# Mutations in a nanobody interface against the TonB energy transducer of *Parashewanella hymeniacidonis*

## The target and its site

The target is the energy transducer TonB from *Parashewanella hymeniacidonis*; the sequence used may be a single domain of it. TonB proteins pass energy from the inner membrane of Gram-negative bacteria to transporters in the outer membrane.

Target sequence: MPINAAGKFNQYWITEKDQQNTILTLKQRNLLQKHSVKVVATYLVDSNGNVYDVKITESNGEGLFAEKVKLSLQRRVYKPAKTNPNRQPVYNRSQAEFAINKK

The binder is a nanobody, a single antibody domain that contacts its target mainly through three loops, CDR1 to CDR3.

Starting binder sequence: QVQLQESGGGLVQAGGSLRLSCAASRSFFGLVSRNWYRQPPGMQRELVATIHNDDSTEYADSVKGRFTISRDRARNTVYLQMNSLKPEDTGVYYCNALVQLGLTFRFEEYWGQGTQVTVSS

In silico complex, binder last:
């Protein structure tokens, strides 16, 4: 039975593998020139540390970054934290921010 | 800090060709793309061409089929081959690099000083 991590995600799961493809399309690049983009997603980490059920719940990116966030999360792999010996499945909410840093 | 230097600008007649170069002082860690922008007189700077780190390319509609971006990785240099030039292509051309900061979605830009391209009728 998955539980909600409730801000305690790192007590259950630790990132083991993270892979981020950094290609930005022209539309994505043009939007980031105007403002930063915040994307909020919810997802399940199963007992094997794999990510499922990714849903975008908030974004100011006009839909342009939703797939990049989904793919990033779907490809992420977690290992159980020392405080999670039983590999408890959890729902998590996370936020990704895309920005071109200004000088 | 990495520096970008454009060269190859100048005056050319309409229908002519020009090749711009942009040398980087060293390779970029975390490179996303190398880019060319232009600023026509009295107008805002606009993206003209992009070469991504995987060598795929994208172009503004106004230059497709006429301009080609390419890269020499050994020299840390990108090029913009501009063919069939029109007076509307007149402007200051800037090279740019977009870099990702670590394993984040944060990016930094590096800009050259610009090179003037003038296309006469």
């Amino acid at each position: 039975m998955p539980i909600n991590a409730a801000g305690k995600f790192n007590q259950y799961w630790i990132t083991e593998k993270d892979q981020q493809n950094t290609i930005l399309t022209l539309k994505q690049r043009n939007l980031l020139q105007k403002h930063s983009v915040k994307v909020v997603a919810t997802y399940l980490v199963d007992s094997n540390g794999n990510v499922y059920d990714v849903k975008i719940t908030e974004s100011n990116g006009e839909g342009l970054f939703a797939e990049k966030v989904k793919l990033s999360l779907q490809r992420r792999v977690y290992k159980p934290a020392k405080t999670n010996p039983n590999r408890q499945p959890v729902y998590n909410r996370s936020q990704a921010e895309f920005a071109i840093n200004k000088k | 800090q990495v520096q970008l230097q454009e060269s190859g600008g100048g005056l050319v007649q309409a229908g002519g060709s020009l090749r711009l170069s942009c040398a980087a002082s060293r390779s970029f860690f975390g490179l996303v793309s190398r880019n060319w922008y232009r600023q026509p007189p009295g107008m805002q700077r606009e993206l003209v061409a992009t070469i991504h780190n995987d060598d795929s390319t994208e172009y503004a509609d106004s230059v497709k089929g006429r301009f080609t971006i390419s890269r020499d990785r050994a020299r840390n240099t990108v090029y913009l081959q501009m063919n069939s030039l029109k007076p509307e292509d007149t402007g200051v051309y800037y090279c740019n690099a977009l870099v990702q900061l670590g394993l984040t979605f944060r990016f930094e830009e590096y800009w050259g000083q610009g090179t003037q391209v003038t296309v006469s009728s």

Residues are numbered sequentially along each chain, not by an antibody scheme. Both the structures and the effects described here come from computation, not measurement, and real binding may differ.

The site on the target combines a loop (Asp18 to Thr25), a helix carrying Leu26, Arg29 and Gln33, and a strand running from Ala96 to Ala99 and on into Ile100, Asn101 and Lys103. It offers apolar patches at Leu24, Leu26, Phe98 and Ile100, with charged groups among them: Arg29, Lys68, Glu97 and Lys103.

In the starting model, binder CDR3 lies along the target strand. Binder Phe105 and Phe107 form backbone hydrogen bonds there, Arg106 forms a salt bridge with target Glu97, and Glu109 forms one with target Arg29. CDR1 reaches Thr22 and Arg29, while CDR2 covers Ile23 and Leu26.

## Mutations and their predicted effects

Each variant is compared with the template, the best design so far. A mutation enters the template only if the variant improves on it.

### L98T with F105K

Both mutations are in CDR3. In the template, binder Leu98 rests against target Arg29 and Ile100. Binder Phe105 covers Gln20, Ala96 and Phe98 of the target, and its backbone pairs with that of Ala99.

By the model, this variant is far less likely to bind, and the template is unchanged. Neither new side chain is placed with confidence, so no replacement contacts can be read. Both mutations swap an apolar side chain for a polar or charged one, which probably suits this partly apolar surface poorly. The pair does not show which change matters more.

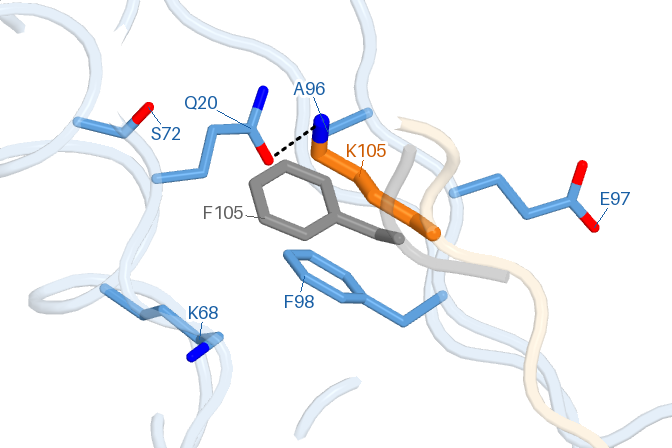
Close-up of F105K, with the old side chain in gray, the new one in orange and target residues Gln20, Lys68, Ser72, Ala96, Glu97 and Phe98 in blue. Here and below, any dashes link polar atoms that lie close in one sampled model; the text goes by what most predictions agree on, which may be fewer bonds.

### F105W

Here binder Phe105 changes alone, from the same starting contacts with target Gln20, Ala96, Phe98 and Ala99.

The mutation is predicted to boost binding, and Trp105 joins the template. The new side chain lies against target Gln20, Lys68 and Phe98, giving up Ala96 but gaining Lys68. The backbone hydrogen bonds with Ala99 remain. A likely reason is that the larger aromatic ring system offers more surface to this patch.

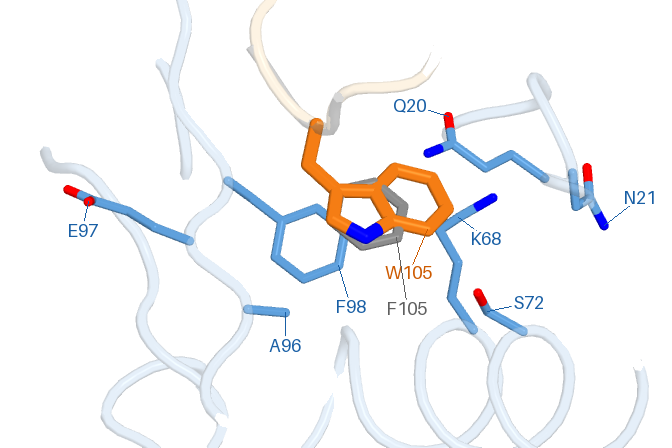
Close-up of F105W, showing target residues Gln20, Asn21, Lys68, Ser72, Ala96, Glu97 and Phe98.

### L31D

Binder Leu31, in CDR1, only grazes target Thr22 in the template. The mutation replaces an apolar side chain with an acidic one.

The modelled interaction gets weaker, and Leu31 stays. Yet Asp31 makes a closer local contact, with a hydrogen bond to Thr22 as well as packing against it. Binder Glu108 and Tyr110 also move onto target Lys103. In exchange, binder Gln100 loses its hydrogen bond to Gln20, and binder Phe107 loses its contact with Leu32. These losses may outweigh the gains, but the contacts alone do not settle it.

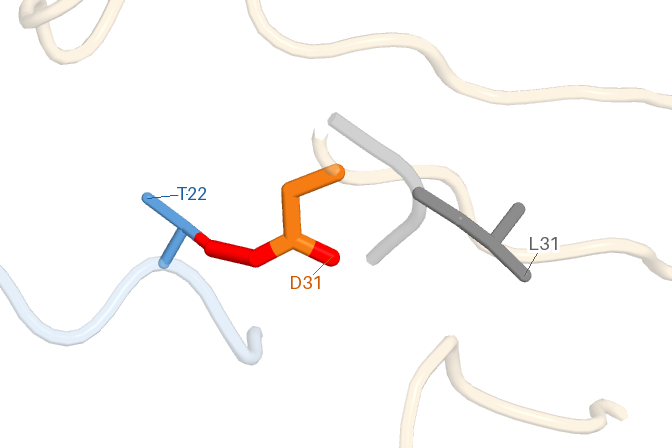
Close-up of L31D, showing target residue Thr22.

### Q100T with L101Q

These neighbors sit in CDR3. Binder Gln100 hydrogen-bonds to target Gln20, while binder Leu101 just brushes Asn101.

The variant is predicted to bind about as well as the template, which is kept. Thr100 now lies against target Thr22 without the bond to Gln20, and Gln101 has no steady contact. Elsewhere, binder Tyr37 and Asn96 gain hydrogen bonds to Arg29, and the Trp105 side chain gains one to the backbone of Asn21. Binder Thr50 loses its hydrogen bond to Arg29, and Arg106 loses its packing against Ala99. Gains and losses may roughly cancel, though the separate effect of each mutation is unknown.

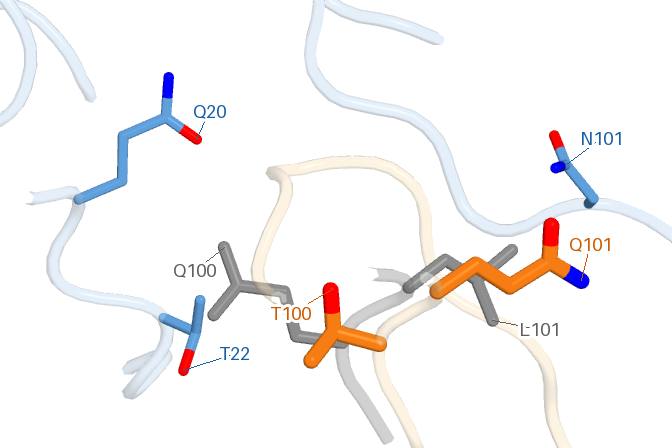
Close-up of Q100T and L101Q, showing target residues Gln20, Thr22 and Asn101.

### G102T

Binder Gly102, also in CDR3, has no steady contact with the target.

By the model, the mutation leaves binding essentially unchanged, and Gly102 is retained. Thr102 finds no steady contact either. Binder Thr50 loses its hydrogen bond to Arg29 and Arg106 its packing against Ala99, with no clear effect on the prediction. The likely reason for the small effect is that this side chain does not take part in the interface.

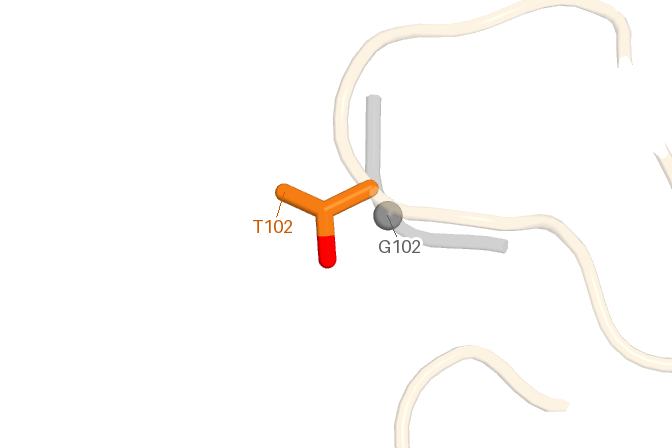
Close-up of G102T, where no target residue is close enough to be drawn.

### T104S

Binder Thr104 in CDR3 makes only a marginal contact with target Gln20.

The variant is about as likely to bind as the template, so Thr104 stays. Ser104 keeps the same marginal contact, while Arg106 no longer packs against Ala99. Threonine and serine are both small and carry a hydroxyl group, which probably explains why little changes.

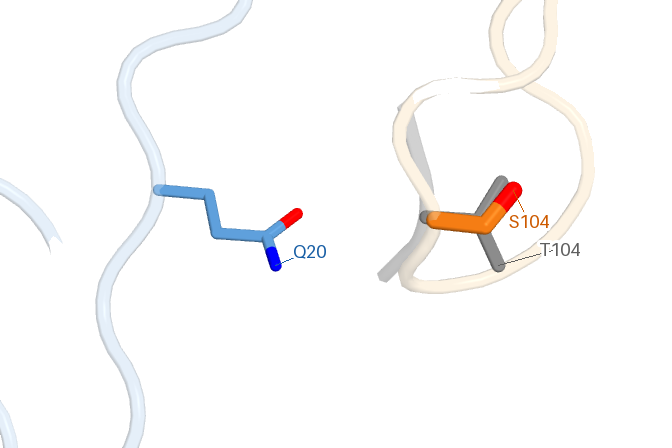
Close-up of T104S, showing target residue Gln20.

### T50M

Binder Thr50, in CDR2, forms a hydrogen bond to target Arg29. The mutation replaces a short polar side chain with a longer apolar one.

This variant is more likely to bind, by the model, and Met50 enters the template beside Trp105. Met50 gives up the hydrogen bond but covers Leu26 and Arg29. Binder Tyr37 now hydrogen-bonds to both Arg29 and Gln33, and Glu58 reaches Thr25; Arg106 loses its packing against Ala99. The extra apolar surface against Leu26 is a plausible source of the improvement.

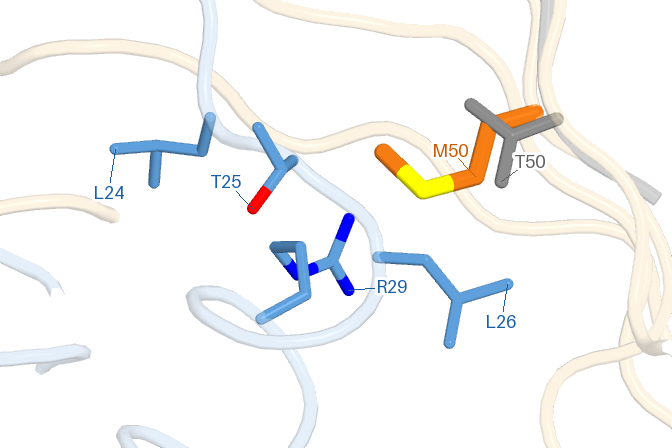
Close-up of T50M, showing target residues Leu24, Thr25, Leu26 and Arg29.

### L98F

Binder Leu98 is now changed to another apolar residue. In the template it rests against target Arg29 and Ile100.

No real change in binding is predicted, and Leu98 remains. Phe98 of the binder keeps both contacts and adds Leu24, while Met50 also reaches Thr25. Both side chains are apolar, so either probably suits this pocket; the added contact brings no clear predicted benefit.

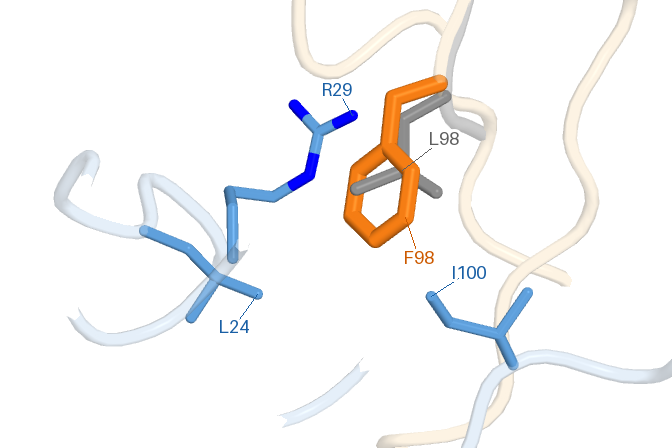
Close-up of L98F, showing target residues Leu24, Arg29 and Ile100.

### M50I

Binder Met50 covers target Leu26 and Arg29. Isoleucine is also apolar, but shorter and branched.

The modelled interaction is about as strong as before, and Met50 stays. Ile50 keeps Leu26 but loses Arg29, and binder Phe107 loses Leu32. Retained apolar contact with Leu26 may be enough to hold the prediction steady.

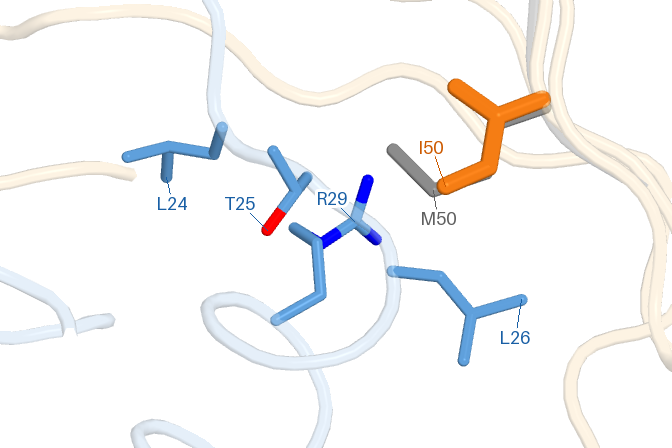
Close-up of M50I, showing target residues Leu24, Thr25, Leu26 and Arg29.

### L98K

Binder Leu98, against target Arg29 and Ile100, is here replaced by a positively charged residue.

The mutation is predicted to diminish binding severely, and it is not adopted. The model gives no reliable placement for Lys98, so its contacts cannot be described. Lysine would bring a positive charge close to Arg29 and in place of an apolar side chain, a likely reason for the loss.

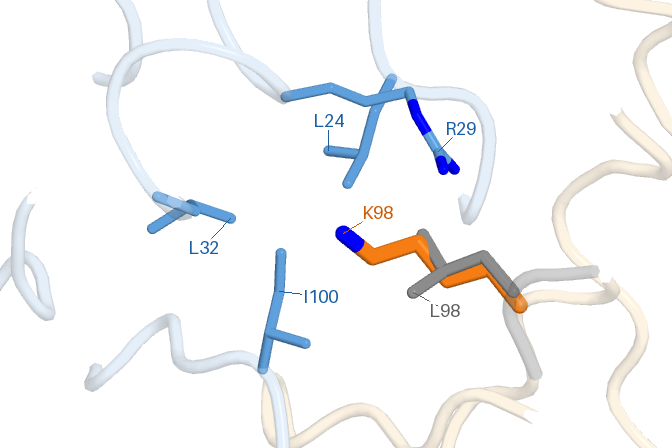
Close-up of L98K, showing target residues Leu24, Arg29, Leu32 and Ile100.

### E109R

Binder Glu109, near the end of CDR3, forms a salt bridge with target Arg29, hydrogen-bonds to Gln33 and lies against Ile100. The mutation reverses its charge.

By the model, the variant is less likely to bind, and Glu109 is kept. Arg109 still lies against Ile100, but the salt bridge and the hydrogen bond are gone. Binder Phe107 also loses Leu32. Replacing an attraction to Arg29 with a repulsion between like charges probably accounts for much of the decline.

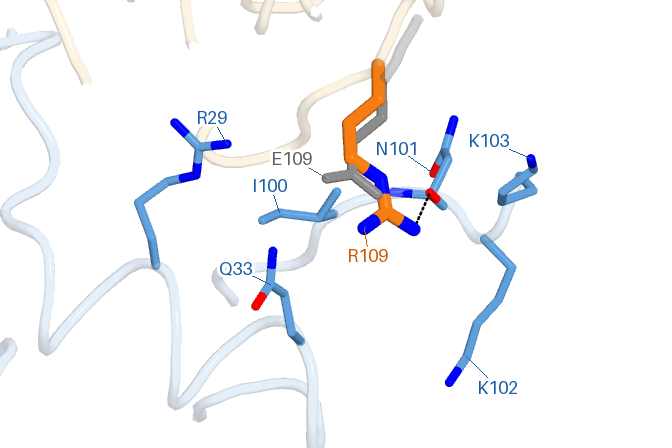
Close-up of E109R, showing target residues Arg29, Gln33, Ile100, Asn101, Lys102 and Lys103.

### T104S in the Met50 template

The same mutation is now tested with Met50 present. Binder Thr104 still only skims target Gln20.

Again, predicted binding stays level, and Thr104 is retained. Ser104 touches Gln20 as lightly as before. Trp105 gains contact with Thr22, but the backbone hydrogen bond from binder Leu103 to Gln20 disappears. The similarity of the two side chains remains the likely reason for so small an effect.

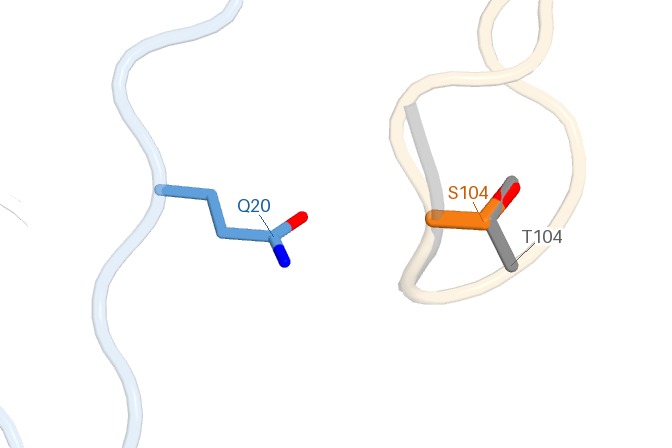
Close-up of T104S in the later template, showing target residue Gln20.

### N96T with L103N

Both mutations are in CDR3. Binder Asn96 hydrogen-bonds to target Arg29, and the backbone of binder Leu103 hydrogen-bonds to Gln20.

The modelled interaction gets stronger, and both mutations join the template with Trp105 and Met50. The contacts do not explain why. Thr96 has no steady contact, and Asn103 lightly touches Asp18 and Gln20. Binder Phe107 loses Leu32, while Glu109 loses its hydrogen bond to Gln33 and its packing against Ile100. The improvement belongs to the pair, as neither mutation is tested alone.

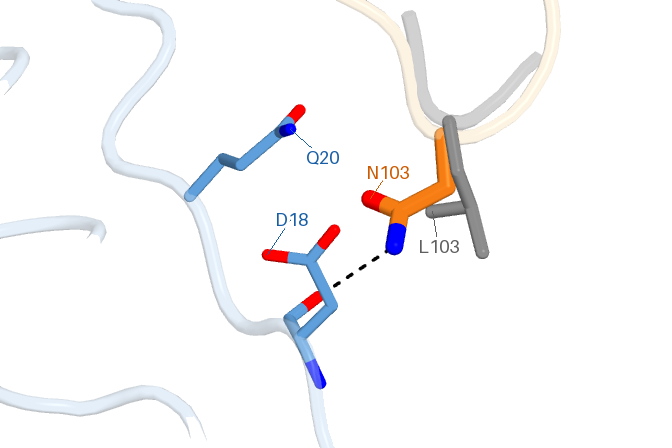
Close-up of L103N, showing target residues Asp18 and Gln20.

### N53S with L98F

Binder Asn53, in CDR2, has no steady target contact. Binder Leu98 again lies against Arg29 and Ile100.

Together, the mutations leave predicted binding about the same, and neither is adopted. Ser53 grazes Ile23, and binder Phe98 adds Leu24 to the contacts of Leu98. Binder Leu101 gains Asn101, and Phe107 exchanges Ile100 for Leu32. Binder Leu47 loses Leu26, and Glu108 loses its salt bridge with Lys103. These shifts may offset one another.

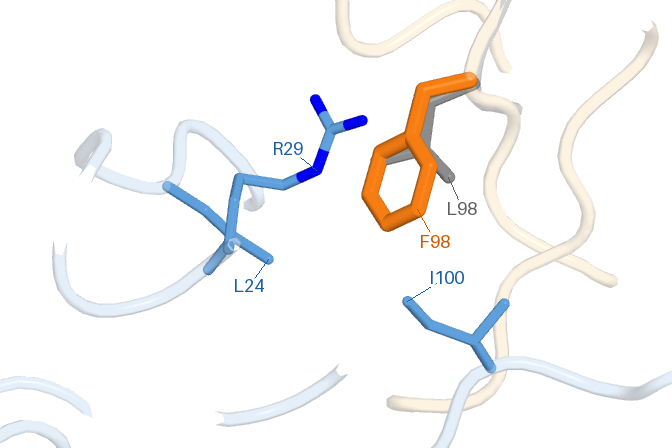
Close-up of L98F in the later template, showing target residues Leu24, Arg29 and Ile100.

### M50T with N53I

In this template, binder Met50 covers target Thr25, Leu26 and Arg29, whereas Asn53 has no steady contact.

The pair is predicted to diminish binding, and the template stands. Thr50 touches Leu26 and Arg29 only lightly, and Ile53 finds no steady contact. Binder Glu58 gains Leu26, and Glu109 gains a hydrogen bond to Gln33 and backbone hydrogen bonds with Asn101. Lost apolar cover at position 50 is a plausible cause, but this variant cannot separate the two mutations.

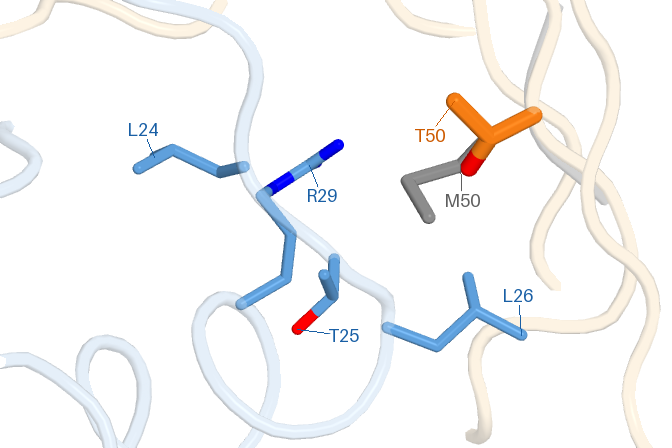
Close-up of M50T from the paired variant, showing target residues Leu24, Thr25, Leu26 and Arg29.

### N53S

Binder Asn53 changes alone here, again from a position without steady target contact.

The variant matches the template in predicted binding, so Asn53 stays. Ser53 just reaches Ile23. Exchanging one small polar side chain for another at the edge of the contact area probably matters little.

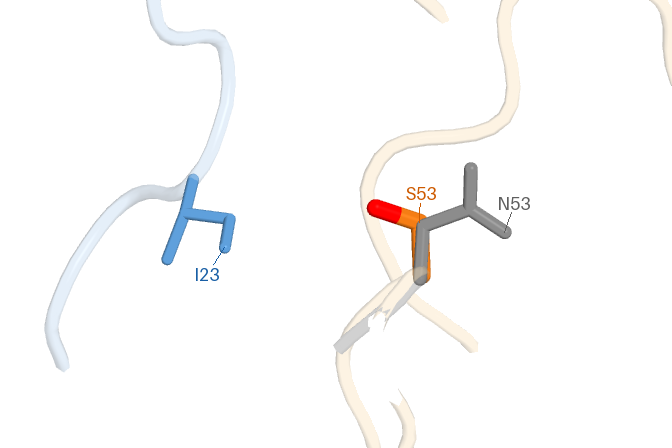
Close-up of N53S, showing target residue Ile23.

### M50T

This variant changes only binder Met50, which covers target Thr25, Leu26 and Arg29.

The mutation makes the design less likely to bind, by the model, and Met50 is retained. Thr50 makes only slight contact with Leu26 and Arg29. Binder Glu58 gains Leu26, and Glu109 gains the same bonds to Gln33 and Asn101 as in the paired variant, but Glu108 loses its salt bridge with Lys103. The loss of apolar cover again fits the result, and it needs no contribution from position 53.

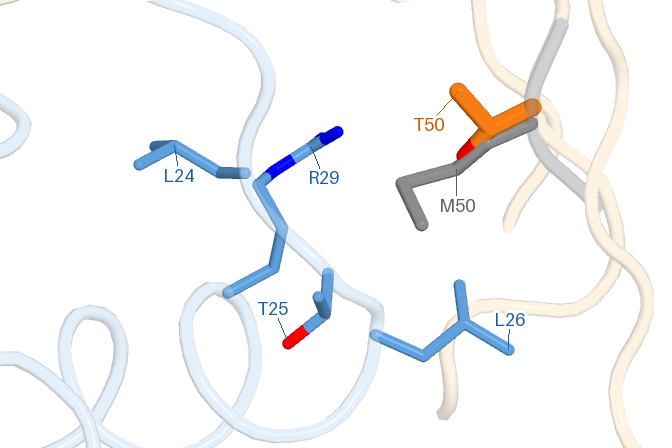
Close-up of M50T alone, showing target residues Leu24, Thr25, Leu26 and Arg29.

## The final design

The best design is the last template, which carries T50M, N96T, L103N and F105W. It is predicted to be far more likely to bind than the starting design.

Final binder sequence: QVQLQESGGGLVQAGGSLRLSCAASRSFFGLVSRNWYRQPPGMQRELVAMIHNDDSTEYADSVKGRFTISRDRARNTVYLQMNSLKPEDTGVYYCTALVQLGNTWRFEEYWGQGTQVTVSS

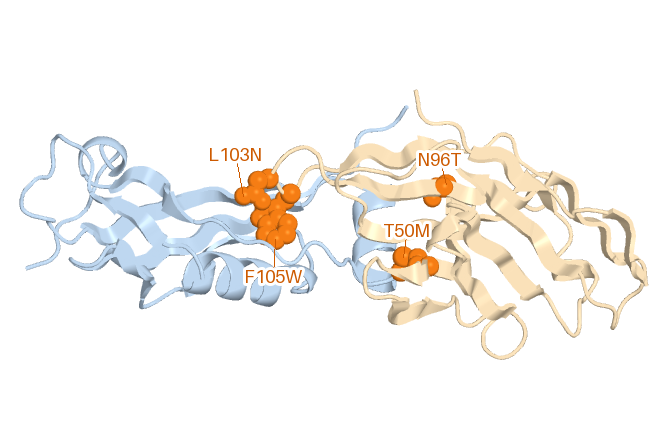
The whole final complex, with the target in pale blue, the binder in pale orange and the side chains that differ from the start as orange spheres.

## What this target wants from a binder

The predictions favor a CDR3 that runs along the target strand and presents a large aromatic side chain at position 105. Tryptophan is preferred to phenylalanine there, against Gln20, Lys68 and Phe98. Lysine at 105 fails only alongside L98T, so its own cost is uncertain.

Position 98 favors an apolar side chain near Arg29 and Ile100: leucine and phenylalanine perform alike, while lysine is strongly disfavored. Position 50 also favors apolar bulk over Leu26. Methionine and isoleucine are comparable, and threonine is weaker in both templates where it is compared with methionine.

Charge needs to match. An acidic residue at 109 suits Arg29, and arginine there is disfavored. The salt bridges from binder Arg106 to Glu97 and from Glu108 to Lys103 follow the same logic, but no mutation tests them directly. Aspartate at position 31 is best avoided, even though it gains a local hydrogen bond.

The N96T and L103N pair is favored for reasons the contacts leave open. G102T, N53S and T104S change little, as does the Q100T and L101Q pair, so these positions offer some freedom for the substitutions tested. Across the site, the predictions favor apolar cover over Leu26 and Ile100, a broad aromatic group by Phe98, and negative charge facing Arg29.